The target is a DUF4494 domain-containing protein.

Target sequence: MDEKFFVAKLTFSLPDENTGKMKKVREEKLVKGYSVTDVEAKVTEKYQNFTQDWRITAVSESKIDEVFQ

Starting nanobody, numbered sequentially along the chain: QVQLVESGGGSVQAGGSLRLSCVASGDIDIIDAVGWFRQAPGKEREGVAALNVRGGSTYYADSVKGRFTVSLDNAKNTVYLQMNSLKPEDTALYYCAASLIAGGNLLNRHYYQYWGQGTQVTVSA

Modelled complex:
Amino acid sequence: MDEKFFVAKLTFSLPDENTGKMKKVREEKLVKGYSVTDVEAKVTEKYQNFTQDWRITAVSESKIDEVFQ
Amino acid sequence: QVQLVESGGGSVQAGGSLRLSCVASGDIDIIDAVGWFRQAPGKEREGVAALNVRGGSTYYADSVKGRFTVSLDNAKNTVYLQMNSLKPEDTALYYCAASLIAGGNLLNRHYYQYWGQGTQVTVSA
Repeated sequence: MDEKFFVAKLTFSLPDENTGKMKKVREEKLVKGYSVTDVEAKVTEKYQNFTQDWRITAVSESKIDEVFQ
Repeated sequence: QVQLVESGGGSVQAGGSLRLSCVASGDIDIIDAVGWFRQAPGKEREGVAALNVRGGSTYYADSVKGRFTVSLDNAKNTVYLQMNSLKPEDTALYYCAASLIAGGNLLNRHYYQYWGQGTQVTVSA
């Protein structure tokens, strides 16, 4: 069983450098994994010690089948 | 667990150049951005230069644009800060930092989870 590409969408709550007000920073990660659950676990492991508020907002399989470099 | 060790600091006359190095070790595959920060006595730590590890985009404070260049050598897991046309106001303790976040304002110190011990740069008139 081969890994597939997934897109994980994340939101971080981080202070703005100029104002100090919390703002949302959104990121998308391309992650190889076997399932949505597998990818969610991998992303959670990466950010589990992150000190600011964060969450996974979506994980979905991607149509991307190659990262050309 | 990421460890960062800076080197290359020293004393130089105004107009001179220095290159700082930052060697990363440990679980470095999780790093999405690296940055250089500096802190002069009595001032807050400020962002100087940053690099998105994934896309290679670079960011600079206005005070150093055109004079400083951040770069990455993936083979050596080393981040460099080339500092040219140095001024006395560049005198500070320079820190290397690593972030698990690739977007947003990468000069914002609150984005960074891992920090080195710092290397002193002193620029005399």

All structures and outcomes here come from prediction, and none has been measured.

Q: What follows from changing the binder's D to N at position 32, in CDR1?

A: The design is less likely to bind, by the model. D32 forms salt bridges with target K29 and K46, and with neutral asparagine no reliable pose emerges. The charge seems valuable despite the nearby negative target E27. The starting design remains the parent.

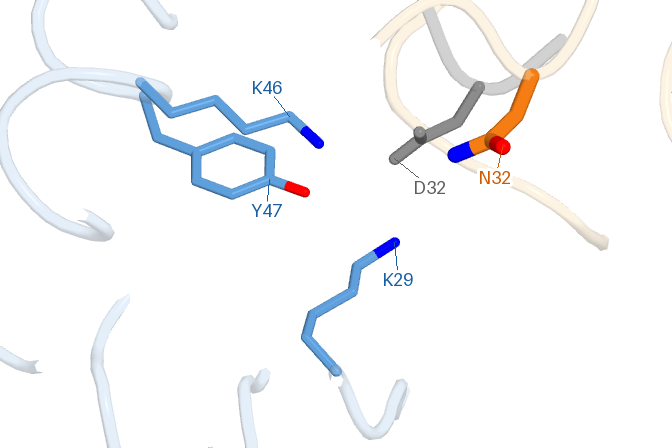
D to N at 32 near target K29, K46 and Y47, with old side chains gray, new ones orange and target residues blue. Each close-up shows one of several predicted models, with close polar atoms joined by dashes; the text follows the consensus of the predictions, so the two can differ.

Q: How about I to L at position 101, in CDR3?

A: This comes out ahead in the prediction and becomes the parent. Isoleucine lies against target F12, L14, E27 and F50, while leucine here touches F12 and E27. Its shape may suit this largely hydrophobic patch, but the contacts do not explain the gain.

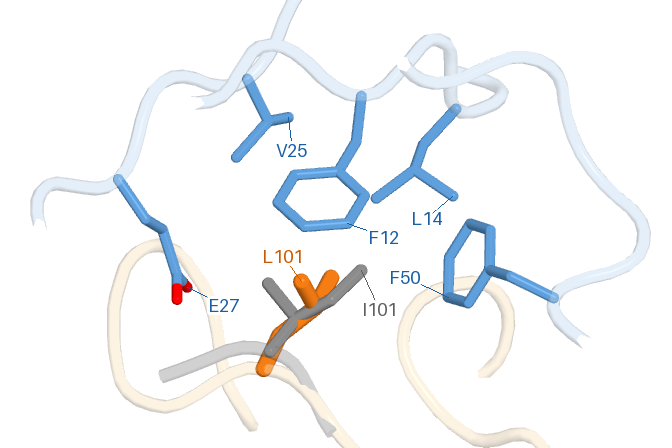
I to L at 101 among target F12, L14, V25, E27 and F50.

Q: And H to I at position 110, in CDR3?

A: The predicted effect is negative, so the change is dropped. H110 rests on target P15, whereas the isoleucine design has no dependable placement. A polar group may be useful here.

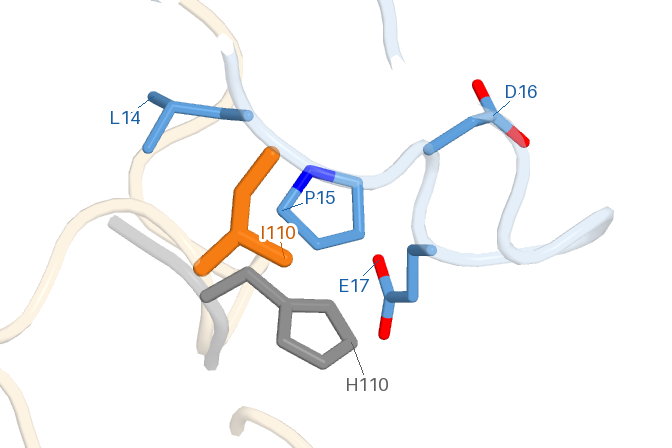
H to I at 110, overlaid on the parent's pose, near target L14, P15, D16 and E17.

Q: What if I to Y at position 30 in CDR1 joins N to P at 108 and H to T at 110 in CDR3?

A: By the model, binding is more likely, and all three carry forward. Where I30 grazed target K46, Y30 leans on it and hydrogen-bonds to E45 in the same helix. P108 stays against target E17 but loses asparagine's hydrogen bond to the P15 backbone. T110 now supplies one while touching P15 and E17, and binder R109 gains a backbone hydrogen bond to E17. No single change can be credited.

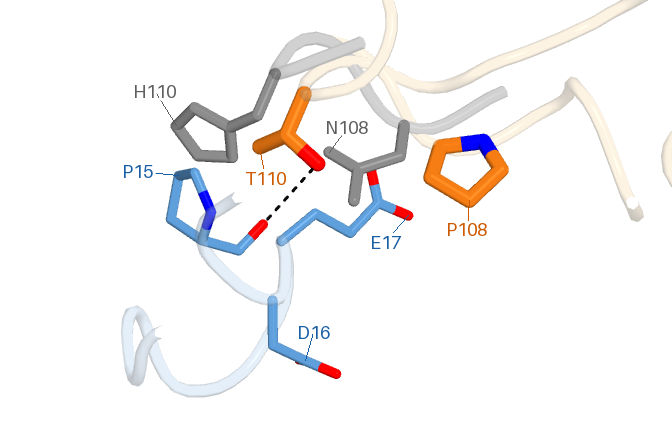
N to P at 108 and H to T at 110 beside target P15, D16 and E17.

Q: What about L to R at position 100, L to F at 101 and Q to F at 113, all in CDR3?

A: The design falls far behind in the prediction and is set aside. In the parent, L100 touches target Y47 and F50, L101 touches F12, L14, E27 and F50, and Q113 meets F50. Added charge and bulk may disrupt this cluster, but no convincing pose remains to show how.

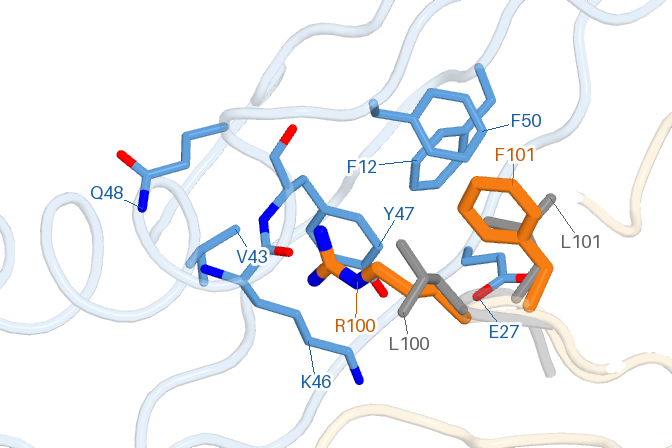
L to R at 100 and L to F at 101, overlaid on the parent's pose, near target F12, E27, Y47 and F50.

Q: Suppose we change L to D at position 101?

A: The predicted effect is strongly negative, and leucine stays. The model cannot place this binder reliably. Aspartate would probably bring a charge among target F12, L14 and F50, next to the like-charged E27.

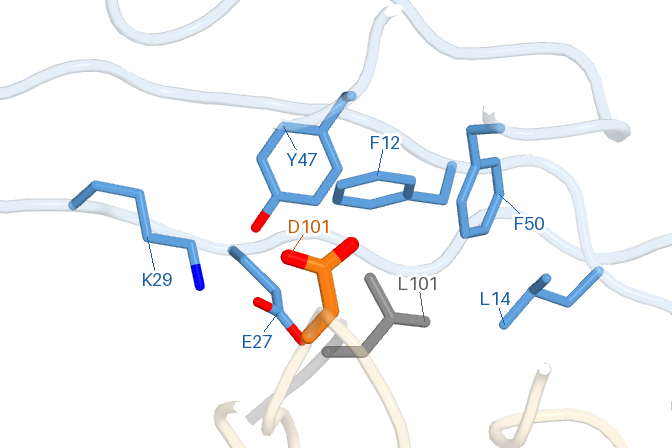
L to D at 101, overlaid on the parent's pose, near target F12, L14, E27 and F50.

Q: What does A to H at position 102, in CDR3, do?

A: The prediction is about level, so the parent stands. Histidine keeps alanine's backbone hydrogen bond to target E27, adds bonds to E27 and the E28 backbone, and lies along E27 and K29. Binder L100 also reaches target K46, while binder D32 nears the like-charged E27. Extra contacts need not bring a gain.

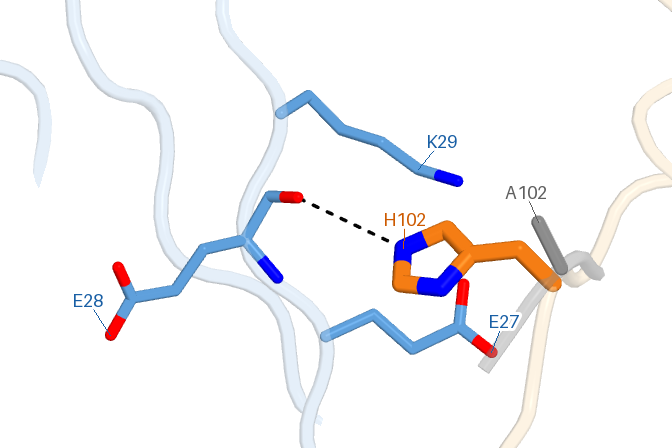
A to H at 102 beside target E27, E28 and K29.

Q: And L to I at position 100?

A: It comes out behind in the prediction and is not kept. Both residues touch target Y47 and F50, but isoleucine loses the backbone hydrogen bond to Y47. Branching closer to the main chain may shift the loop.

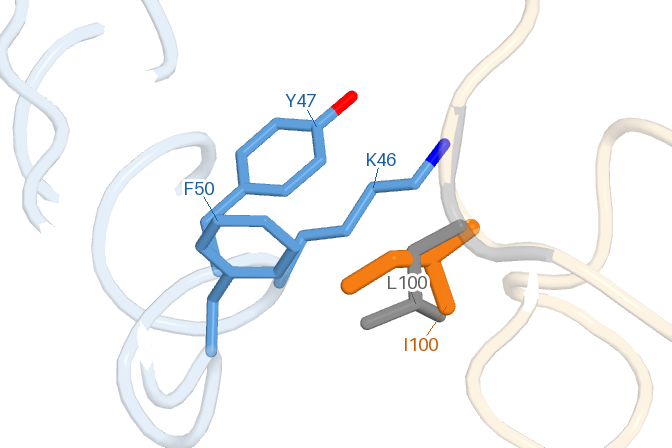
L to I at 100 near target K46, Y47 and F50.

Q: What happens with Y to R at position 30, D to Q at 32 and Q to I at 113?

A: The model makes binding much less likely, and the parent stays. No clear pose replaces binder Y30's contacts with target E45 and K46, D32's salt bridges or Q113's contact with F50. Removing the charge at 32 was already costly alone, though the other changes may contribute.

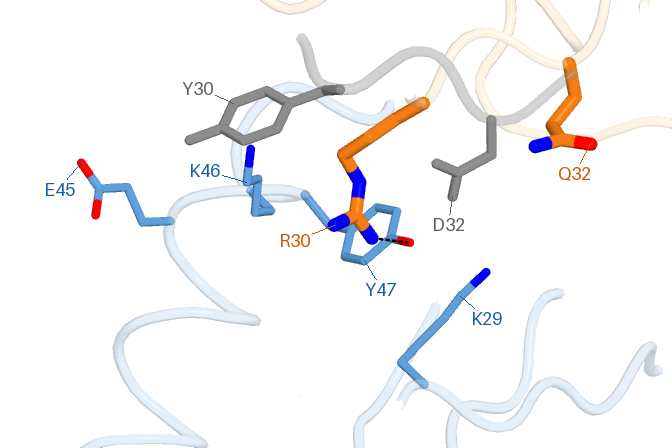
Y to R at 30 and D to Q at 32 near target K29, E45, K46 and Y47.

Q: How does L to D at position 100 fare?

A: It lands far behind in the prediction, so L100 remains. The model finds no reliable pose. A short, charged side chain is probably a poor substitute for leucine against the rings of target Y47 and F50.

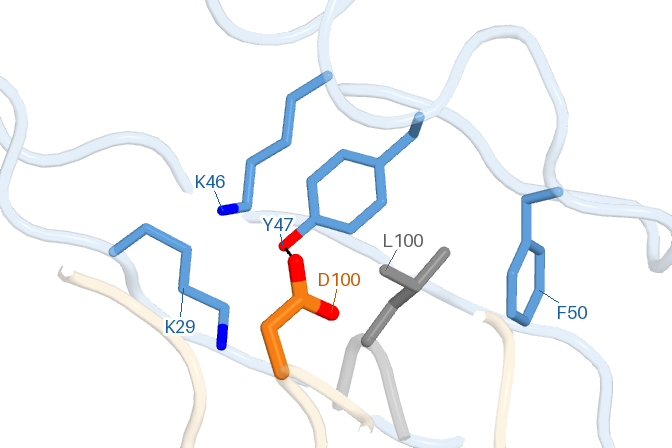
L to D at 100 near target K29, K46, Y47 and F50.

Q: What of R to E at position 54 in CDR2, with G to N at 103 and Q to V at 113 in CDR3?

A: Their predicted effect is strongly negative, and none is kept. Binder R54 sits near the like-charged target K46, G103 bonds to E27 through its backbone, and Q113 touches F50. Reversing the charge at 54 could relieve repulsion, but the pose becomes uncertain and the three effects cannot be separated.

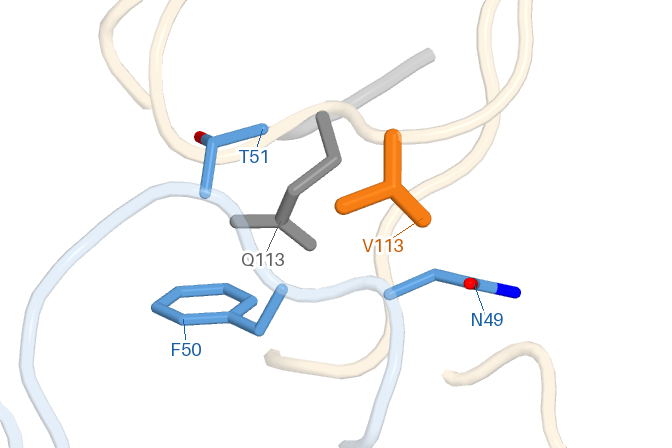
Q to V at 113 near target N49, F50 and T51.

Q: And G to K at position 103?

A: This design is much less likely to bind, by the model, and is discarded. Lysine touches target V25 and forms a salt bridge with E27, but glycine's backbone hydrogen bond to E27 disappears. That main-chain pairing may matter more than the charge attraction.

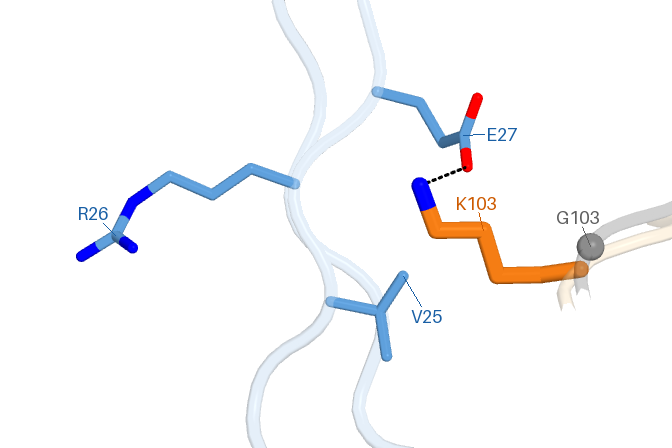
G to K at 103, with the parent overlaid on the new pose, beside target V25, R26 and E27.

Q: Suppose we combine Y to I at position 30, L to I at 101 and T to F at 110?

A: The prediction puts this far behind, leaving the parent in place, and offers no trustworthy pose. The changes remove two hydroxyls that bond to target E45 and the P15 backbone, and undo the favorable change at 101. Any of these could contribute.

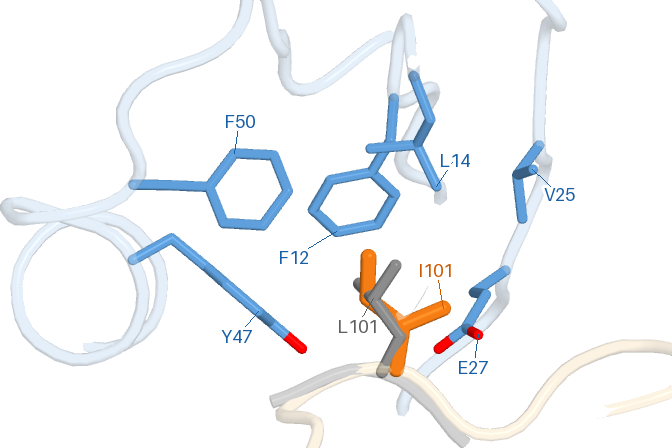
L to I at 101 among target F12, L14, V25, E27, Y47 and F50.

Q: What about A to G at position 102?

A: The predicted effect is positive, making this the parent. The backbone hydrogen bond to target E27 persists, and binder D32 moves near E27. Those contacts do not explain the gain, though glycine's flexibility may help the loop settle against the strand.

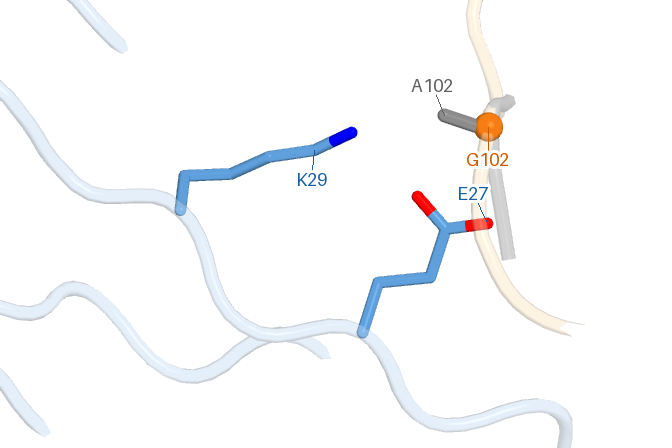
A to G at 102 beside target E27 and K29.

Q: What follows from L to Q at position 101, G to D at 102 and G to Y at 103?

A: Binding becomes much less likely, by the model, and the parent is retained. With no dependable pose, the cause is unclear. L101's hydrophobic contact with target F12 and F50 may suffer, as may both glycines' backbone bonds to E27.

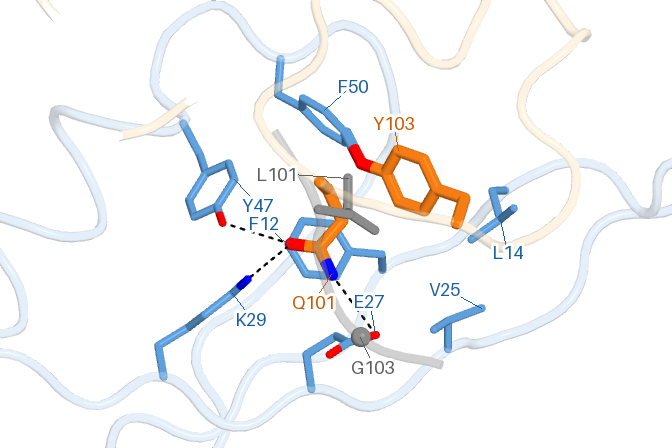
L to Q at 101 and G to Y at 103 near target F12, V25, E27 and F50.

Q: How about G to S at position 103?

A: The predicted effect is roughly neutral, so the parent is unchanged. Serine keeps the backbone bond to target E27, rests against that residue, and adds hydrogen bonds to E27 and the R26 backbone. Unlike lysine, it seems small enough to preserve the pairing.

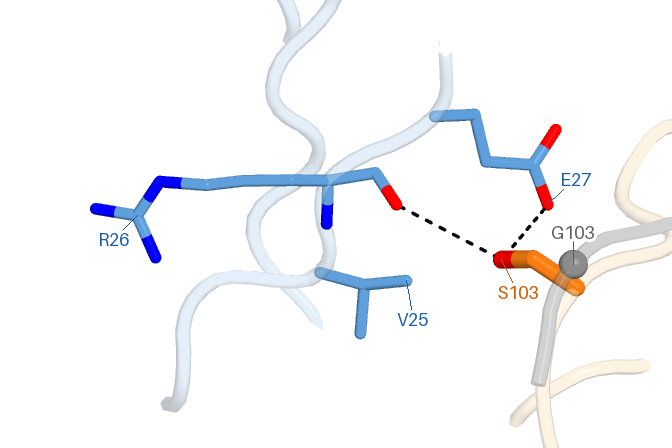
G to S at 103 beside target V25, R26 and E27.

Q: And I to T at position 28 in CDR1, with G to S at 103 and Y to K at 111 in CDR3?

A: This comes out ahead in the prediction and becomes the parent. S103 again keeps the backbone bond to target E27 and adds another hydrogen bond. Neither residue at 28 steadily touches the target. Y111 lay against target V25, whereas K111 only brushes L14, and binder Y30 loses contact with target E45. Serine alone was neutral, so the other changes or the combination presumably matter, for reasons the contacts do not reveal.

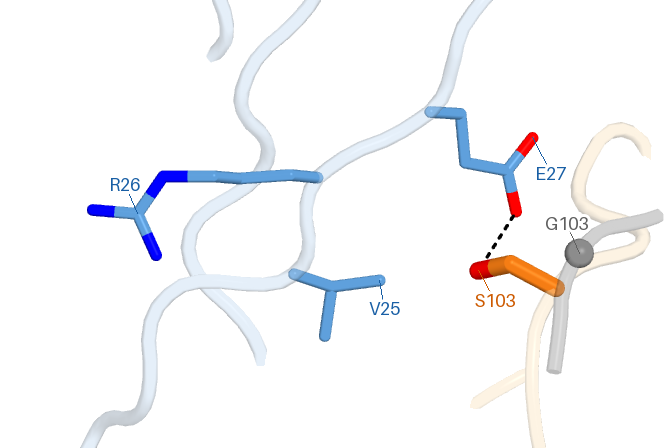
G to S at 103, from the combined design, beside target V25, R26 and E27.

Q: What does P to F at position 108 do?

A: Its predicted effect is negative, and proline stays. Both residues touch target E17, but with phenylalanine, binder R109 and T110 no longer lie against it, although binder K111 gains contact with target L14. Proline's rigidity may hold its neighbors in place.

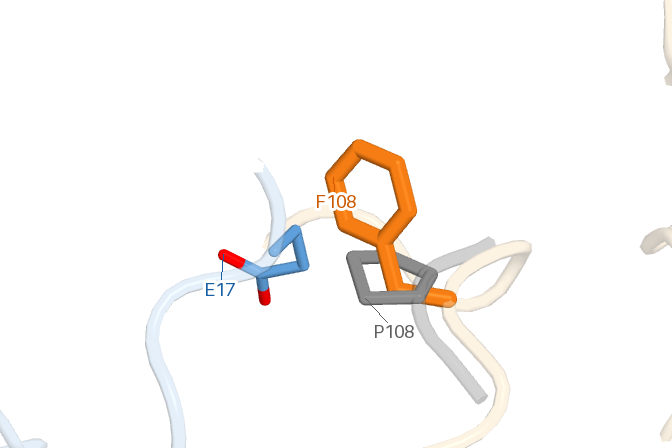
P to F at 108 beside target E17.

The best design, far ahead of the start in the prediction and with a confidently modelled interface, is: QVQLVESGGGSVQAGGSLRLSCVASGDTDYIDAVGWFRQAPGKEREGVAALNVRGGSTYYADSVKGRFTVSLDNAKNTVYLQMNSLKPEDTALYYCAASLLGSGNLLPRTKYQYWGQGTQVTVSA

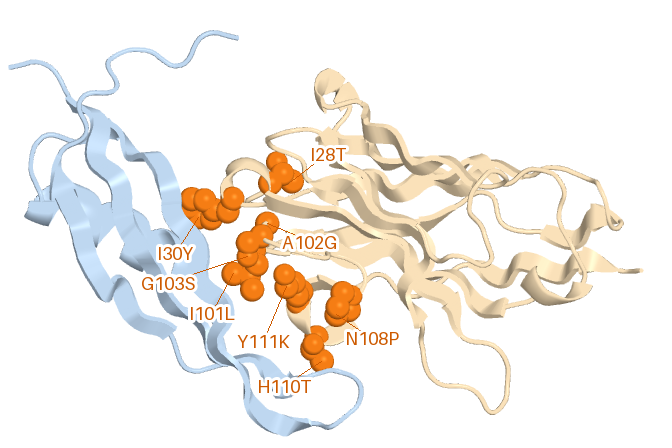
The whole final complex, with the target pale blue, the binder pale orange and side chains that differ from the start as orange spheres.

For this target, the predictions favor leucine at binder positions 100 and 101, against target Y47 and the patch of F12, L14 and F50. They disfavor aspartate or isoleucine at either position. Binder positions 102 and 103 should keep their backbone bonds to target E27: glycine does best at 102, while glycine or serine suits 103 and lysine does not. Binder D32 should keep its charge for target K29 and K46.

Around that core, the best design sets Y30 against target K46, Q113 against F50, and P108, R109 and T110 along P15 and E17, with R109 forming a salt bridge to E17. Evidence for these residues comes largely from combined changes or contacts alone, but the predictions argue against phenylalanine at 108 and isoleucine at 110. Throughout, they favor preserving hydrophobic fit and backbone pairing over simply adding contacts.